# Editing an antibody against a MoaD/ThiS family protein

The target is a MoaD/ThiS family protein from Candidatus Bathyarchaeota archaeon: MKVKVKYFAIFREITNKRDEELELQEGATVKDLLKILSDKYGKKFKDLVFNGEIVSDRVLMLVDGVNIYSLNNLETKLNENSTFVILPPVGGGG

The starting antibody Fv, numbered sequentially along each chain: VH: EVKLVESGGGLVKPGGSLKLSCAASGFNLDDFLMSWVRQTPEKRLEWVATILAEYDESYSLDSVKGRFTFFRDNARNTLYLQMSSLRSEDTAMYFCSRLAFLSPKDYWGQGTLVTVSS VL: DVLMTQTPLSLPVGLGDQASISCRSSQSLLGSNGQSLLEWYLQKPGQSPKLLIYKGSSRASGVPDRFSGSGSGTDFTLKISRVEAEDLGVYYCFQIFQTPYTFGGGTKLEIK

In silico complex, binder last:
Amino acid sequence: MKVKVKYFAIFREITNKRDEELELQEGATVKDLLKILSDKYGKKFKDLVFNGEIVSDRVLMLVDGVNIYSLNNLETKLNENSTFVILPPVGGGG
Amino acid sequence: EVKLVESGGGLVKPGGSLKLSCAASGFNLDDFLMSWVRQTPEKRLEWVATILAEYDESYSLDSVKGRFTFFRDNARNTLYLQMSSLRSEDTAMYFCSRLAFLSPKDYWGQGTLVTVSS
Amino acid sequence: DVLMTQTPLSLPVGLGDQASISCRSSQSLLGSNGQSLLEWYLQKPGQSPKLLIYKGSSRASGVPDRFSGSGSGTDFTLKISRVEAEDLGVYYCFQIFQTPYTFGGGTKLEIK
Repeated sequence: MKVKVKYFAIFREITNKRDEELELQEGATVKDLLKILSDKYGKKFKDLVFNGEIVSDRVLMLVDGVNIYSLNNLETKLNENSTFVILPPVGGGG
Repeated sequence: EVKLVESGGGLVKPGGSLKLSCAASGFNLDDFLMSWVRQTPEKRLEWVATILAEYDESYSLDSVKGRFTFFRDNARNTLYLQMSSLRSEDTAMYFCSRLAFLSPKDYWGQGTLVTVSS
Repeated sequence: DVLMTQTPLSLPVGLGDQASISCRSSQSLLGSNGQSLLEWYLQKPGQSPKLLIYKGSSRASGVPDRFSGSGSGTDFTLKISRVEAEDLGVYYCFQIFQTPYTFGGGTKLEIK
């Protein structure tokens, strides 16, 4: 199952990529994807995405244009050719 | 000091084409999801698209698919909207925006007026 | 598509009065995290829209505490506890639950 990840802002710096195509197991979830990316890109990635064991509510995550909170959060299933967008926290500007 | 400035609006006949620009300063456009929102003469707001990549990758209204192309020039920090096959219902003030997406801050330009009439 | 219905269309008020604006969605906007995927915007005369409320009830940066958002599921309310002249304009609710993202039809707040 192929999924395309699009990185923005600090995530581009951490991954050194604008986007990335990943092969996932059939039935993989957002949680599975984030664990794969955390293992691949290490502590910097993990610390932005997770606050301890839970996902940060300050990171915007979209599956095919839909916020994961409109879906099943981390348990949201990904599909063939899904696009996953991840943006870092944007609070505290200026 | 975040600033968005739209330009390129004007009067065009049905079936015509027009290219809108949105120049950004105070931040890098490439770092954020940028969107186009339009406001009709009746003052209704309509989300048009959210831009995913430098060229022609977006979530957009079905009514503009195949007619509107969305892209940006990172070197000029400028977002573009190429419109074609324009219809009278495309008449609107066009805003570029960094929408909040459930965060505490948004940014909008002042808009550029597109009028499609015979 | 998610339909957003605002009432009233026009709301004349006196300065210092309380104002209340309703927004109803054609489906629940309650996210799996318990937050409402709904925003409120104000467009003052001659200006672009500006965020007032996000997540259904959180005030955007710099928004005075006389503005409050409430509601859940399909029914949402924006309240202004003491209307000031600078509050004039058109108020829009906006859902980001699913694409296409949609605005309500607007409620014009005007001083009588």

All structures and binding changes here are computed predictions, not measurements.

## Heavy-chain S103F and light-chain T99R

Q: What happens with larger side chains in both CDR3 loops?

A: The pair is predicted to improve binding and becomes the baseline. Heavy-chain Ser103 only grazes target Val90, whereas Phe103 lies against Arg58, Val59, Leu60 and Pro89, a largely nonpolar patch that suits a ring. Light-chain Arg99 keeps threonine's packing on target Gly65 and adds a hydrogen bond to the Asp64 backbone. Either edit could be responsible.

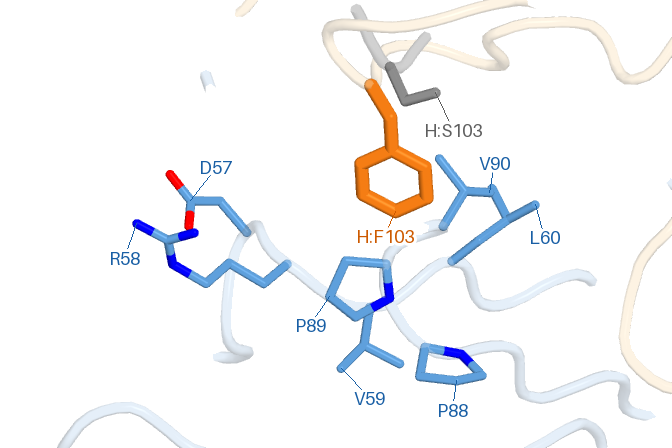
Heavy-chain S103F beside target Arg58, Val59, Leu60 and Pro89, with the old side chain gray, the new one orange and target residues blue. These views use one predicted model apiece and draw its polar contacts as dashes; some don't hold up in repeat predictions, and the text doesn't count them.

## Light-chain Y101K

Q: Can lysine replace this CDR-L3 tyrosine?

A: Y101K is predicted to destabilize the complex severely. Tyr101 hydrogen-bonds to the target's Gly65 backbone, while the lysine design has no reliable pose. A flexible, charged chain may be a poor substitute for the rigid ring.

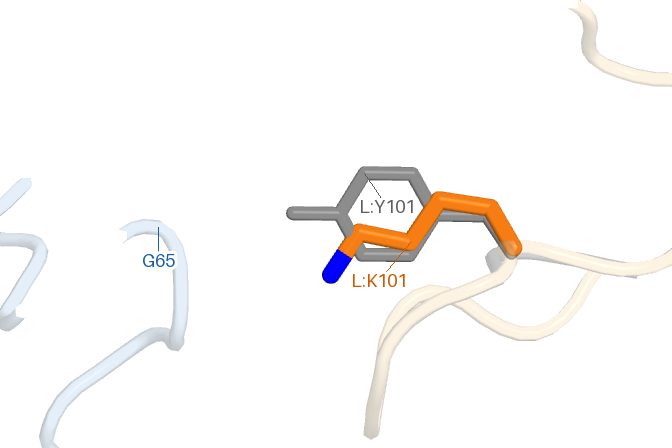
Light-chain Y101K near target Gly65, overlaid on the baseline pose.

## Heavy-chain P104L and light-chain S32H

Q: How do leucine in CDR-H3 and histidine in CDR-L1 fare together?

A: This design is far inferior by the score. Heavy-chain position 104 hardly meets the target with either residue. Light-chain Ser32 hydrogen-bonds to the backbone of target Ile68, Tyr69, Leu71 and Asn73, and His32 loses the Ile68 and Asn73 bonds. Histidine may fit poorly, though losing proline's rigidity could also matter.

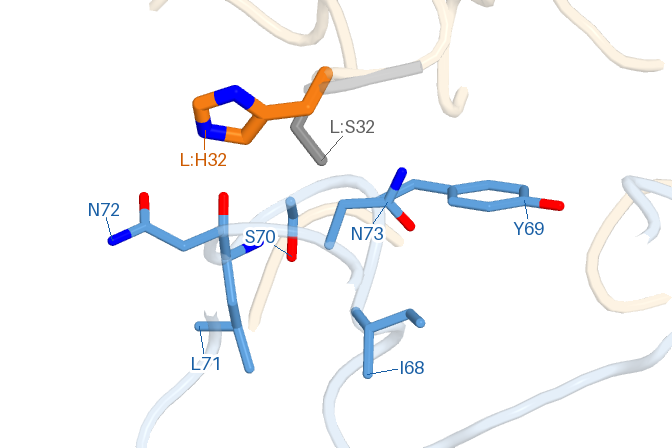
Light-chain S32H among target residues Ile68 through Asn73.

## Heavy-chain L33N and L52I

Q: What if these CDR-H1 and CDR-H2 leucines change together?

A: Predicted binding is badly impaired, and no dependable pose emerges. Heavy-chain Leu33 rests on target Phe8 and Leu87, while Leu52 only skims the surface. Polar asparagine probably suits that greasy patch poorly, but its effect cannot be separated from isoleucine's.

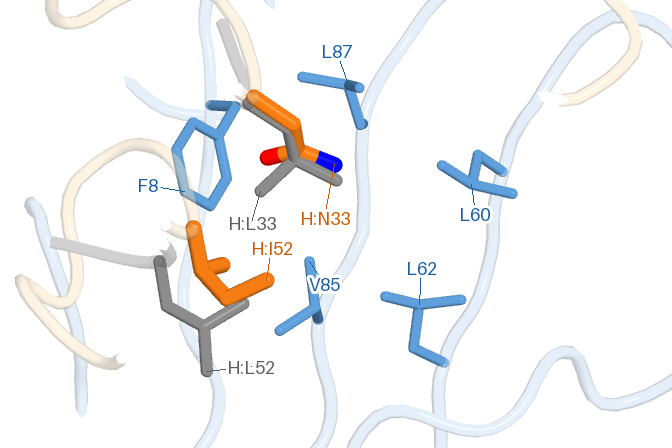
Heavy-chain L33N and L52I overlaid on the baseline pose, with target Phe8, Leu60, Leu62, Val85 and Leu87.

## Light-chain N33F

Q: What does an aromatic ring do at this CDR-L1 position?

A: The design is about level by the score, so the baseline stays. Phe33 keeps asparagine's contact with target Tyr69 and adds Asn73. However, neighboring light-chain Ser32 loses its bonds to target Ile68, Leu71 and Asn73, which may cancel the gain.

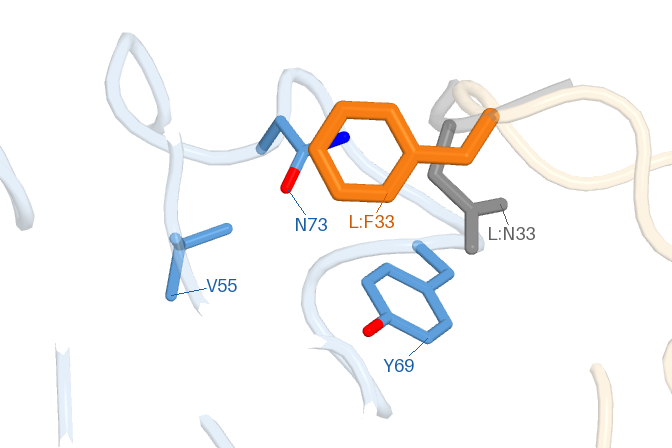
Light-chain N33F with target Val55, Tyr69 and Asn73.

## Light-chain F97L

Q: Can leucine stand in for this CDR-L3 phenylalanine?

A: F97L is predicted to impair binding. Both residues touch target Ser70 and hydrogen-bond to it through their backbone, so the contacts do not explain the drop.

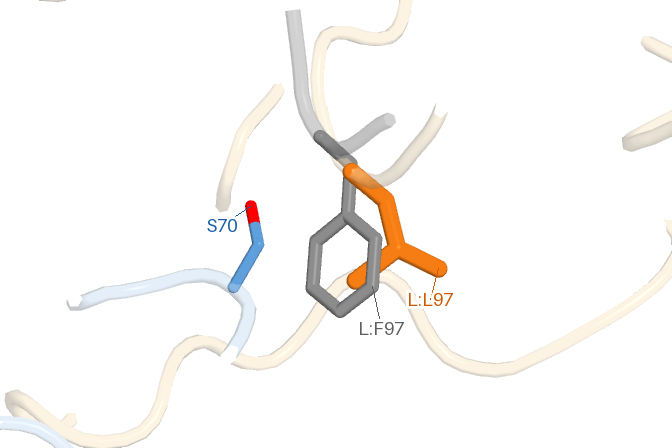
Light-chain F97L beside target Ser70.

## Heavy-chain Y59H

Q: How does a smaller ring fare here in CDR-H2?

A: Histidine is inferior by the score. Tyr59 lies against target Asp64 and Gly65 and hydrogen-bonds to the Gly65 backbone. His59 retains only the packing on Gly65, probably because it lacks tyrosine's reach.

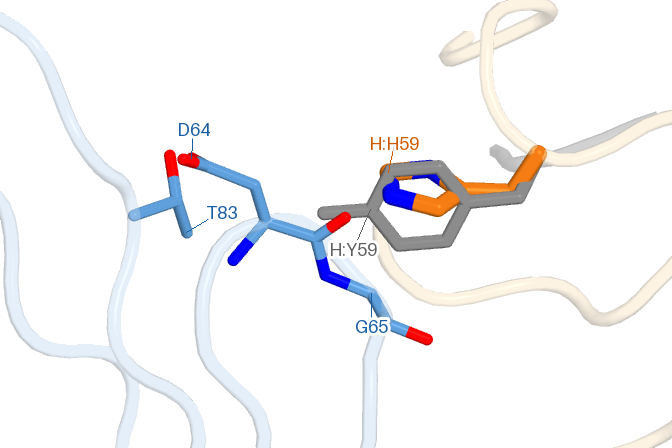
Heavy-chain Y59H with target Asp64, Gly65 and Thr83.

## Heavy-chain D30E and light-chain L37E

Q: What comes of a glutamate in each CDR1 loop?

A: The pair is predicted to destabilize the complex greatly, leaving its pose uncertain. Heavy-chain Asp30 forms salt bridges with target Arg12 and Arg18, and light-chain Leu37 sits against target Tyr69 and Ser70. D30E keeps the charge but lengthens the side chain, while L37E puts charge into a packing contact. Either might be costly.

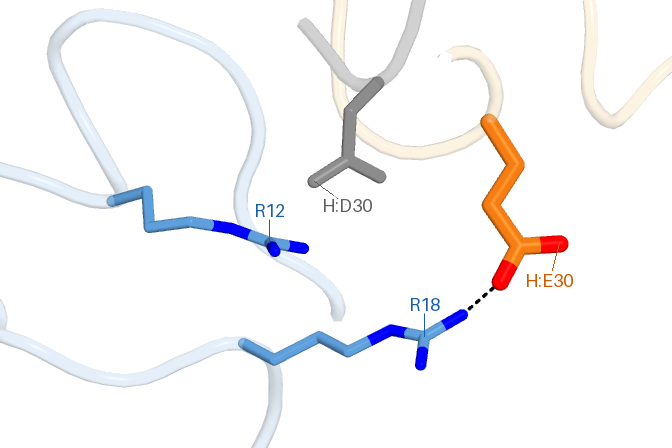
Heavy-chain D30E with target Arg12 and Arg18.

## Heavy-chain L33Y

Q: What about tyrosine at position 33, with no other edit?

A: It is far inferior by the score and yields no trustworthy pose. Leucine's spot against target Phe8 and Leu87 seems to call for a nonpolar side chain of moderate size, which would disfavor both tyrosine and the earlier asparagine.

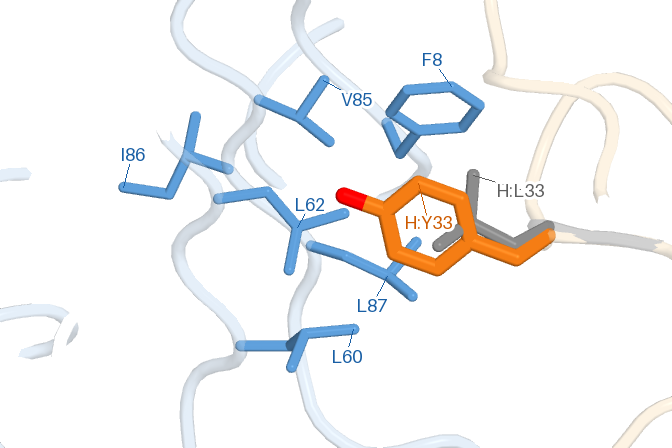
Heavy-chain L33Y overlaid on the baseline pose, near target Phe8, Leu60, Leu62, Val85 and Leu87.

## Heavy-chain Y55F

Q: Does removing a CDR-H2 hydroxyl matter?

A: Y55F is predicted to stabilize the complex and is carried into the baseline. Neither ring contacts the target consistently, and heavy-chain Asp31 loses a salt bridge to target Arg12, so the contacts leave the gain unexplained.

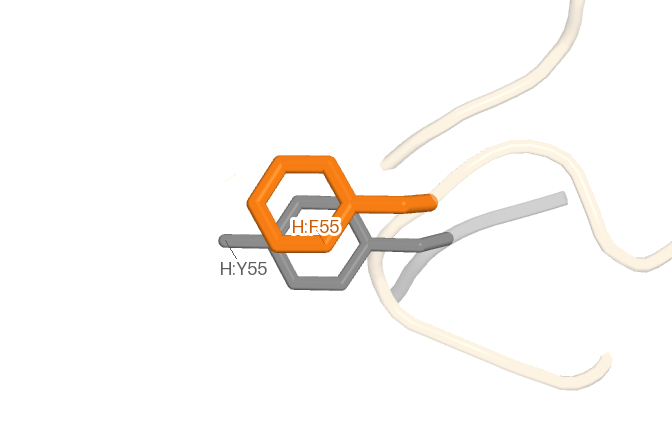
Heavy-chain Y55F, with no target residue close enough to draw.

## Heavy-chain D30S and light-chain G31A

Q: How do serine in CDR-H1 and alanine in CDR-L1 work out?

A: Together they are predicted to impair binding sharply. Heavy-chain Ser30 keeps its backbone bond to target Arg12 but loses the salt bridges to Arg12 and Arg18, although heavy-chain Glu54 picks up Arg18. Light-chain Ala31 packs against target Tyr69, which glycine only brushes, while light-chain Ser32 loses its bonds to target Ile68 and Leu71. Both edits remain suspects.

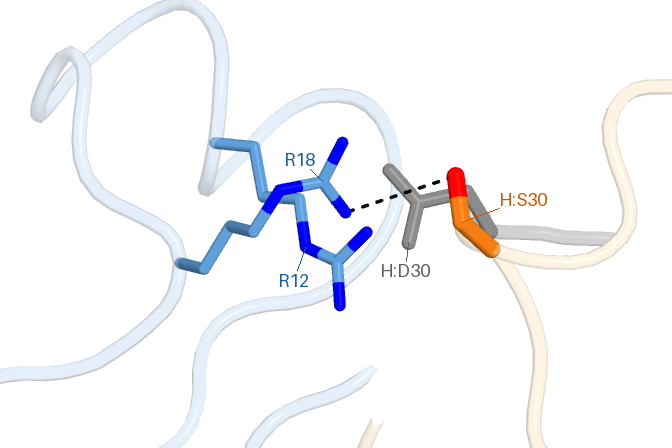
Heavy-chain D30S with target Arg12 and Arg18.

## Heavy-chain F101W and light-chain R99S

Q: What if a CDR-H3 ring grows while a CDR-L3 side chain shrinks?

A: The result is inferior by the score. Heavy-chain Trp101 meets target Leu60 just as phenylalanine does. Light-chain Ser99 loses arginine's bond to the target's Asp64 backbone and scarcely reaches Gly65. That loss is a plausible cause, though tryptophan's bulk may contribute.

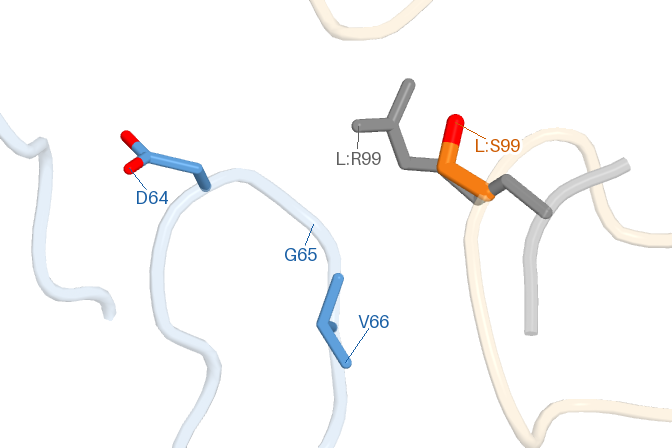
Light-chain R99S with target Asp64, Gly65 and Val66.

## Light-chain F97Q

Q: How does a polar side chain do at position 97?

A: Glutamine is predicted to destabilize the complex. It keeps phenylalanine's contacts with target Ser70 and adds a hydrogen bond there, while heavy-chain Asp31 loses a backbone bond to target Ala9. Since leucine also falls short, the ring's shape may matter more than extra bonding.

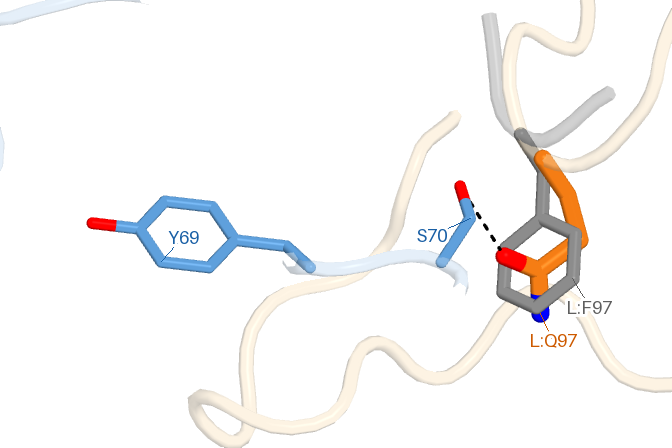
Light-chain F97Q with target Tyr69 and Ser70.

## Heavy-chain A53V

Q: What does a branched side chain do here in CDR-H2?

A: A53V is superior by the score and joins the baseline. Alanine grazes target Lys6 and valine has no persistent contact, so the benefit is probably indirect. On the heavy chain, Leu52 now packs against target Phe8, while Asp31 and Glu54 take over Asp30's salt bridges to target Arg12 and Arg18, respectively. Asp31 also gives up its backbone bond to target Ala9.

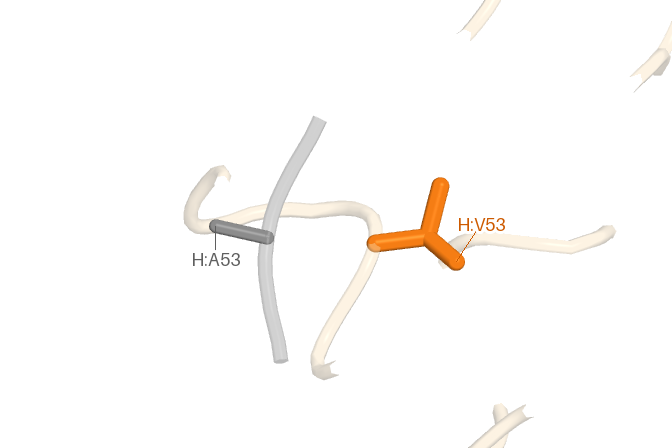
Heavy-chain A53V, with the old binder overlaid on the new pose and no target residue close enough to draw.

## Heavy-chain D30Q

Q: What happens when position 30 becomes glutamine?

A: Predicted binding is essentially unchanged, and the baseline stands. Gln30 loses aspartate's backbone bond to target Arg12 and only brushes Phe8 and Arg12. With neighbors now supplying the salt bridges, this charge appears dispensable.

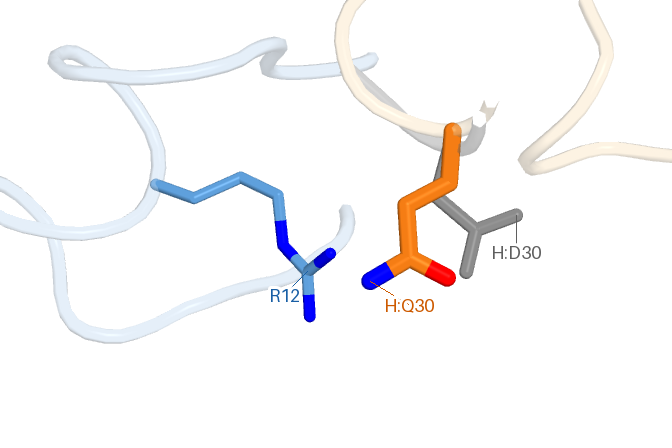
Heavy-chain D30Q beside target Arg12.

## Light-chain N33K and Y101F

Q: How do lysine in CDR-L1 and phenylalanine in CDR-L3 combine?

A: They are predicted to destabilize the complex substantially. Lys33 keeps the contact with target Tyr69, adds Asn73 and bonds to the Val55 backbone, but light-chain Ser32 loses its bonds to target Ile68 and Leu71. Tyr101 only skims target Gly65 in this baseline, and Phe101 has no lasting contact. The blame cannot be divided.

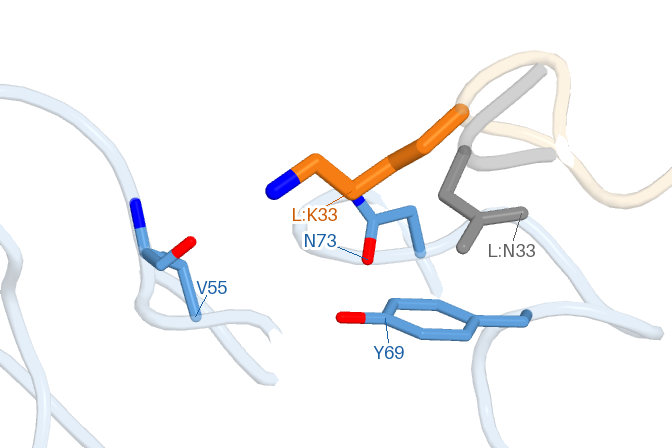
Light-chain N33K with target Val55, Tyr69 and Asn73.

## Heavy-chain F103L and light-chain S32H

Q: What does histidine at light-chain 32 do alongside leucine in CDR-H3?

A: This design is far inferior by the score, with no convincing pose. It replaces both heavy-chain Phe103, which spans target Arg58 to Leu60, Pro88 and Pro89, and light-chain Ser32, with its network of bonds to the target backbone. Both S32H designs fare badly, but neither isolates that edit.

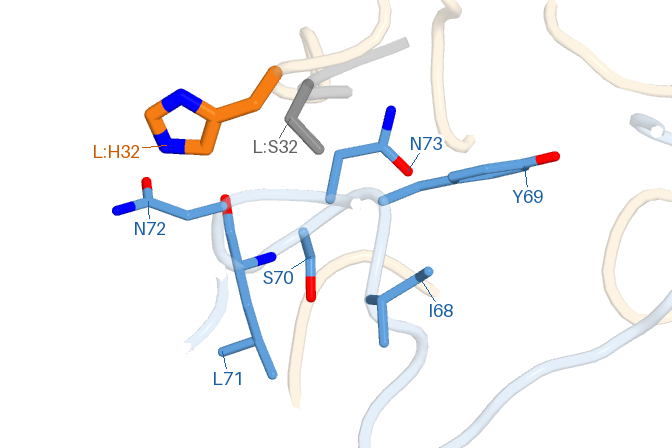
Light-chain S32H with target residues Ile68 through Asn73.

## Light-chain G31N

Q: Can asparagine replace this CDR-L1 glycine?

A: G31N is predicted to impair binding severely, and the pose is unresolved. Gly31 has only slight contact with target Tyr69. Its flexibility or small size may help position light-chain Ser32, which would also fit the design containing G31A.

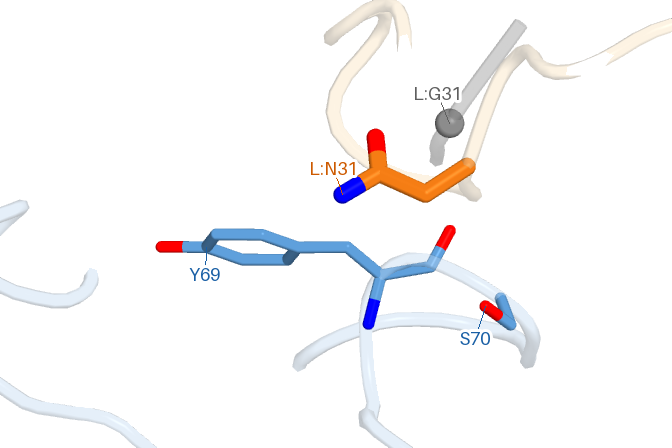
Light-chain G31N overlaid on the baseline pose, near target Tyr69 and Ser70.

## The final design

The best design carries heavy-chain A53V, Y55F and S103F with light-chain T99R. It is far superior to the start by the score, and its interface is confidently predicted.

Its sequence: VH: EVKLVESGGGLVKPGGSLKLSCAASGFNLDDFLMSWVRQTPEKRLEWVATILVEFDESYSLDSVKGRFTFFRDNARNTLYLQMSSLRSEDTAMYFCSRLAFLFPKDYWGQGTLVTVSS VL: DVLMTQTPLSLPVGLGDQASISCRSSQSLLGSNGQSLLEWYLQKPGQSPKLLIYKGSSRASGVPDRFSGSGSGTDFTLKISRVEAEDLGVYYCFQIFQRPYTFGGGTKLEIK

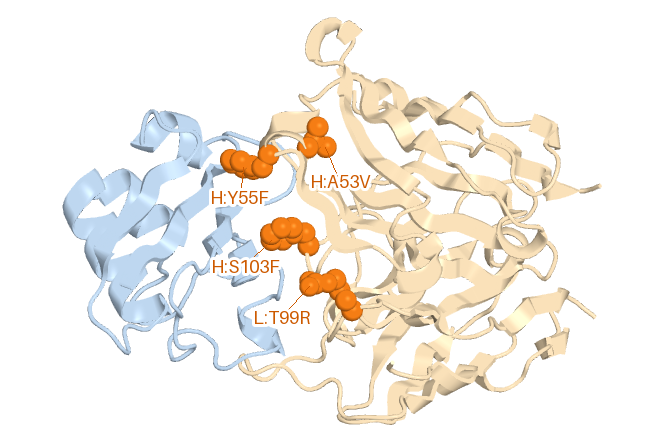
The final complex, with the target pale blue, the binder pale orange and the changed side chains as orange spheres.

## What this target wants

The predictions favor nonpolar packing from the heavy chain: Leu33 and Leu52 on target Phe8, and Phe103 across target Arg58 to Leu60, Pro88 and Pro89. Heavy-chain Phe55 ends up against target Lys6, Phe8, Arg18 and Asp19, with Val53 apparently helping indirectly. Acidic heavy-chain residues 31, 54 and 57 pair with target Arg12, Arg18 and Lys6, respectively.

Exposed target backbone appears to want hydrogen-bond partners: heavy-chain Tyr59 and light-chain Arg99 at Gly65, and the small light-chain Ser32 along Ile68 to Asn73. On the light chain, the predictions also favor keeping Gly31, Phe97 and Tyr101.

They argue against bulky or polar replacements for heavy-chain Leu33, a shorter ring at heavy-chain 59, and edits that disturb the bonds of light-chain Ser32, even when those edits add contacts of their own.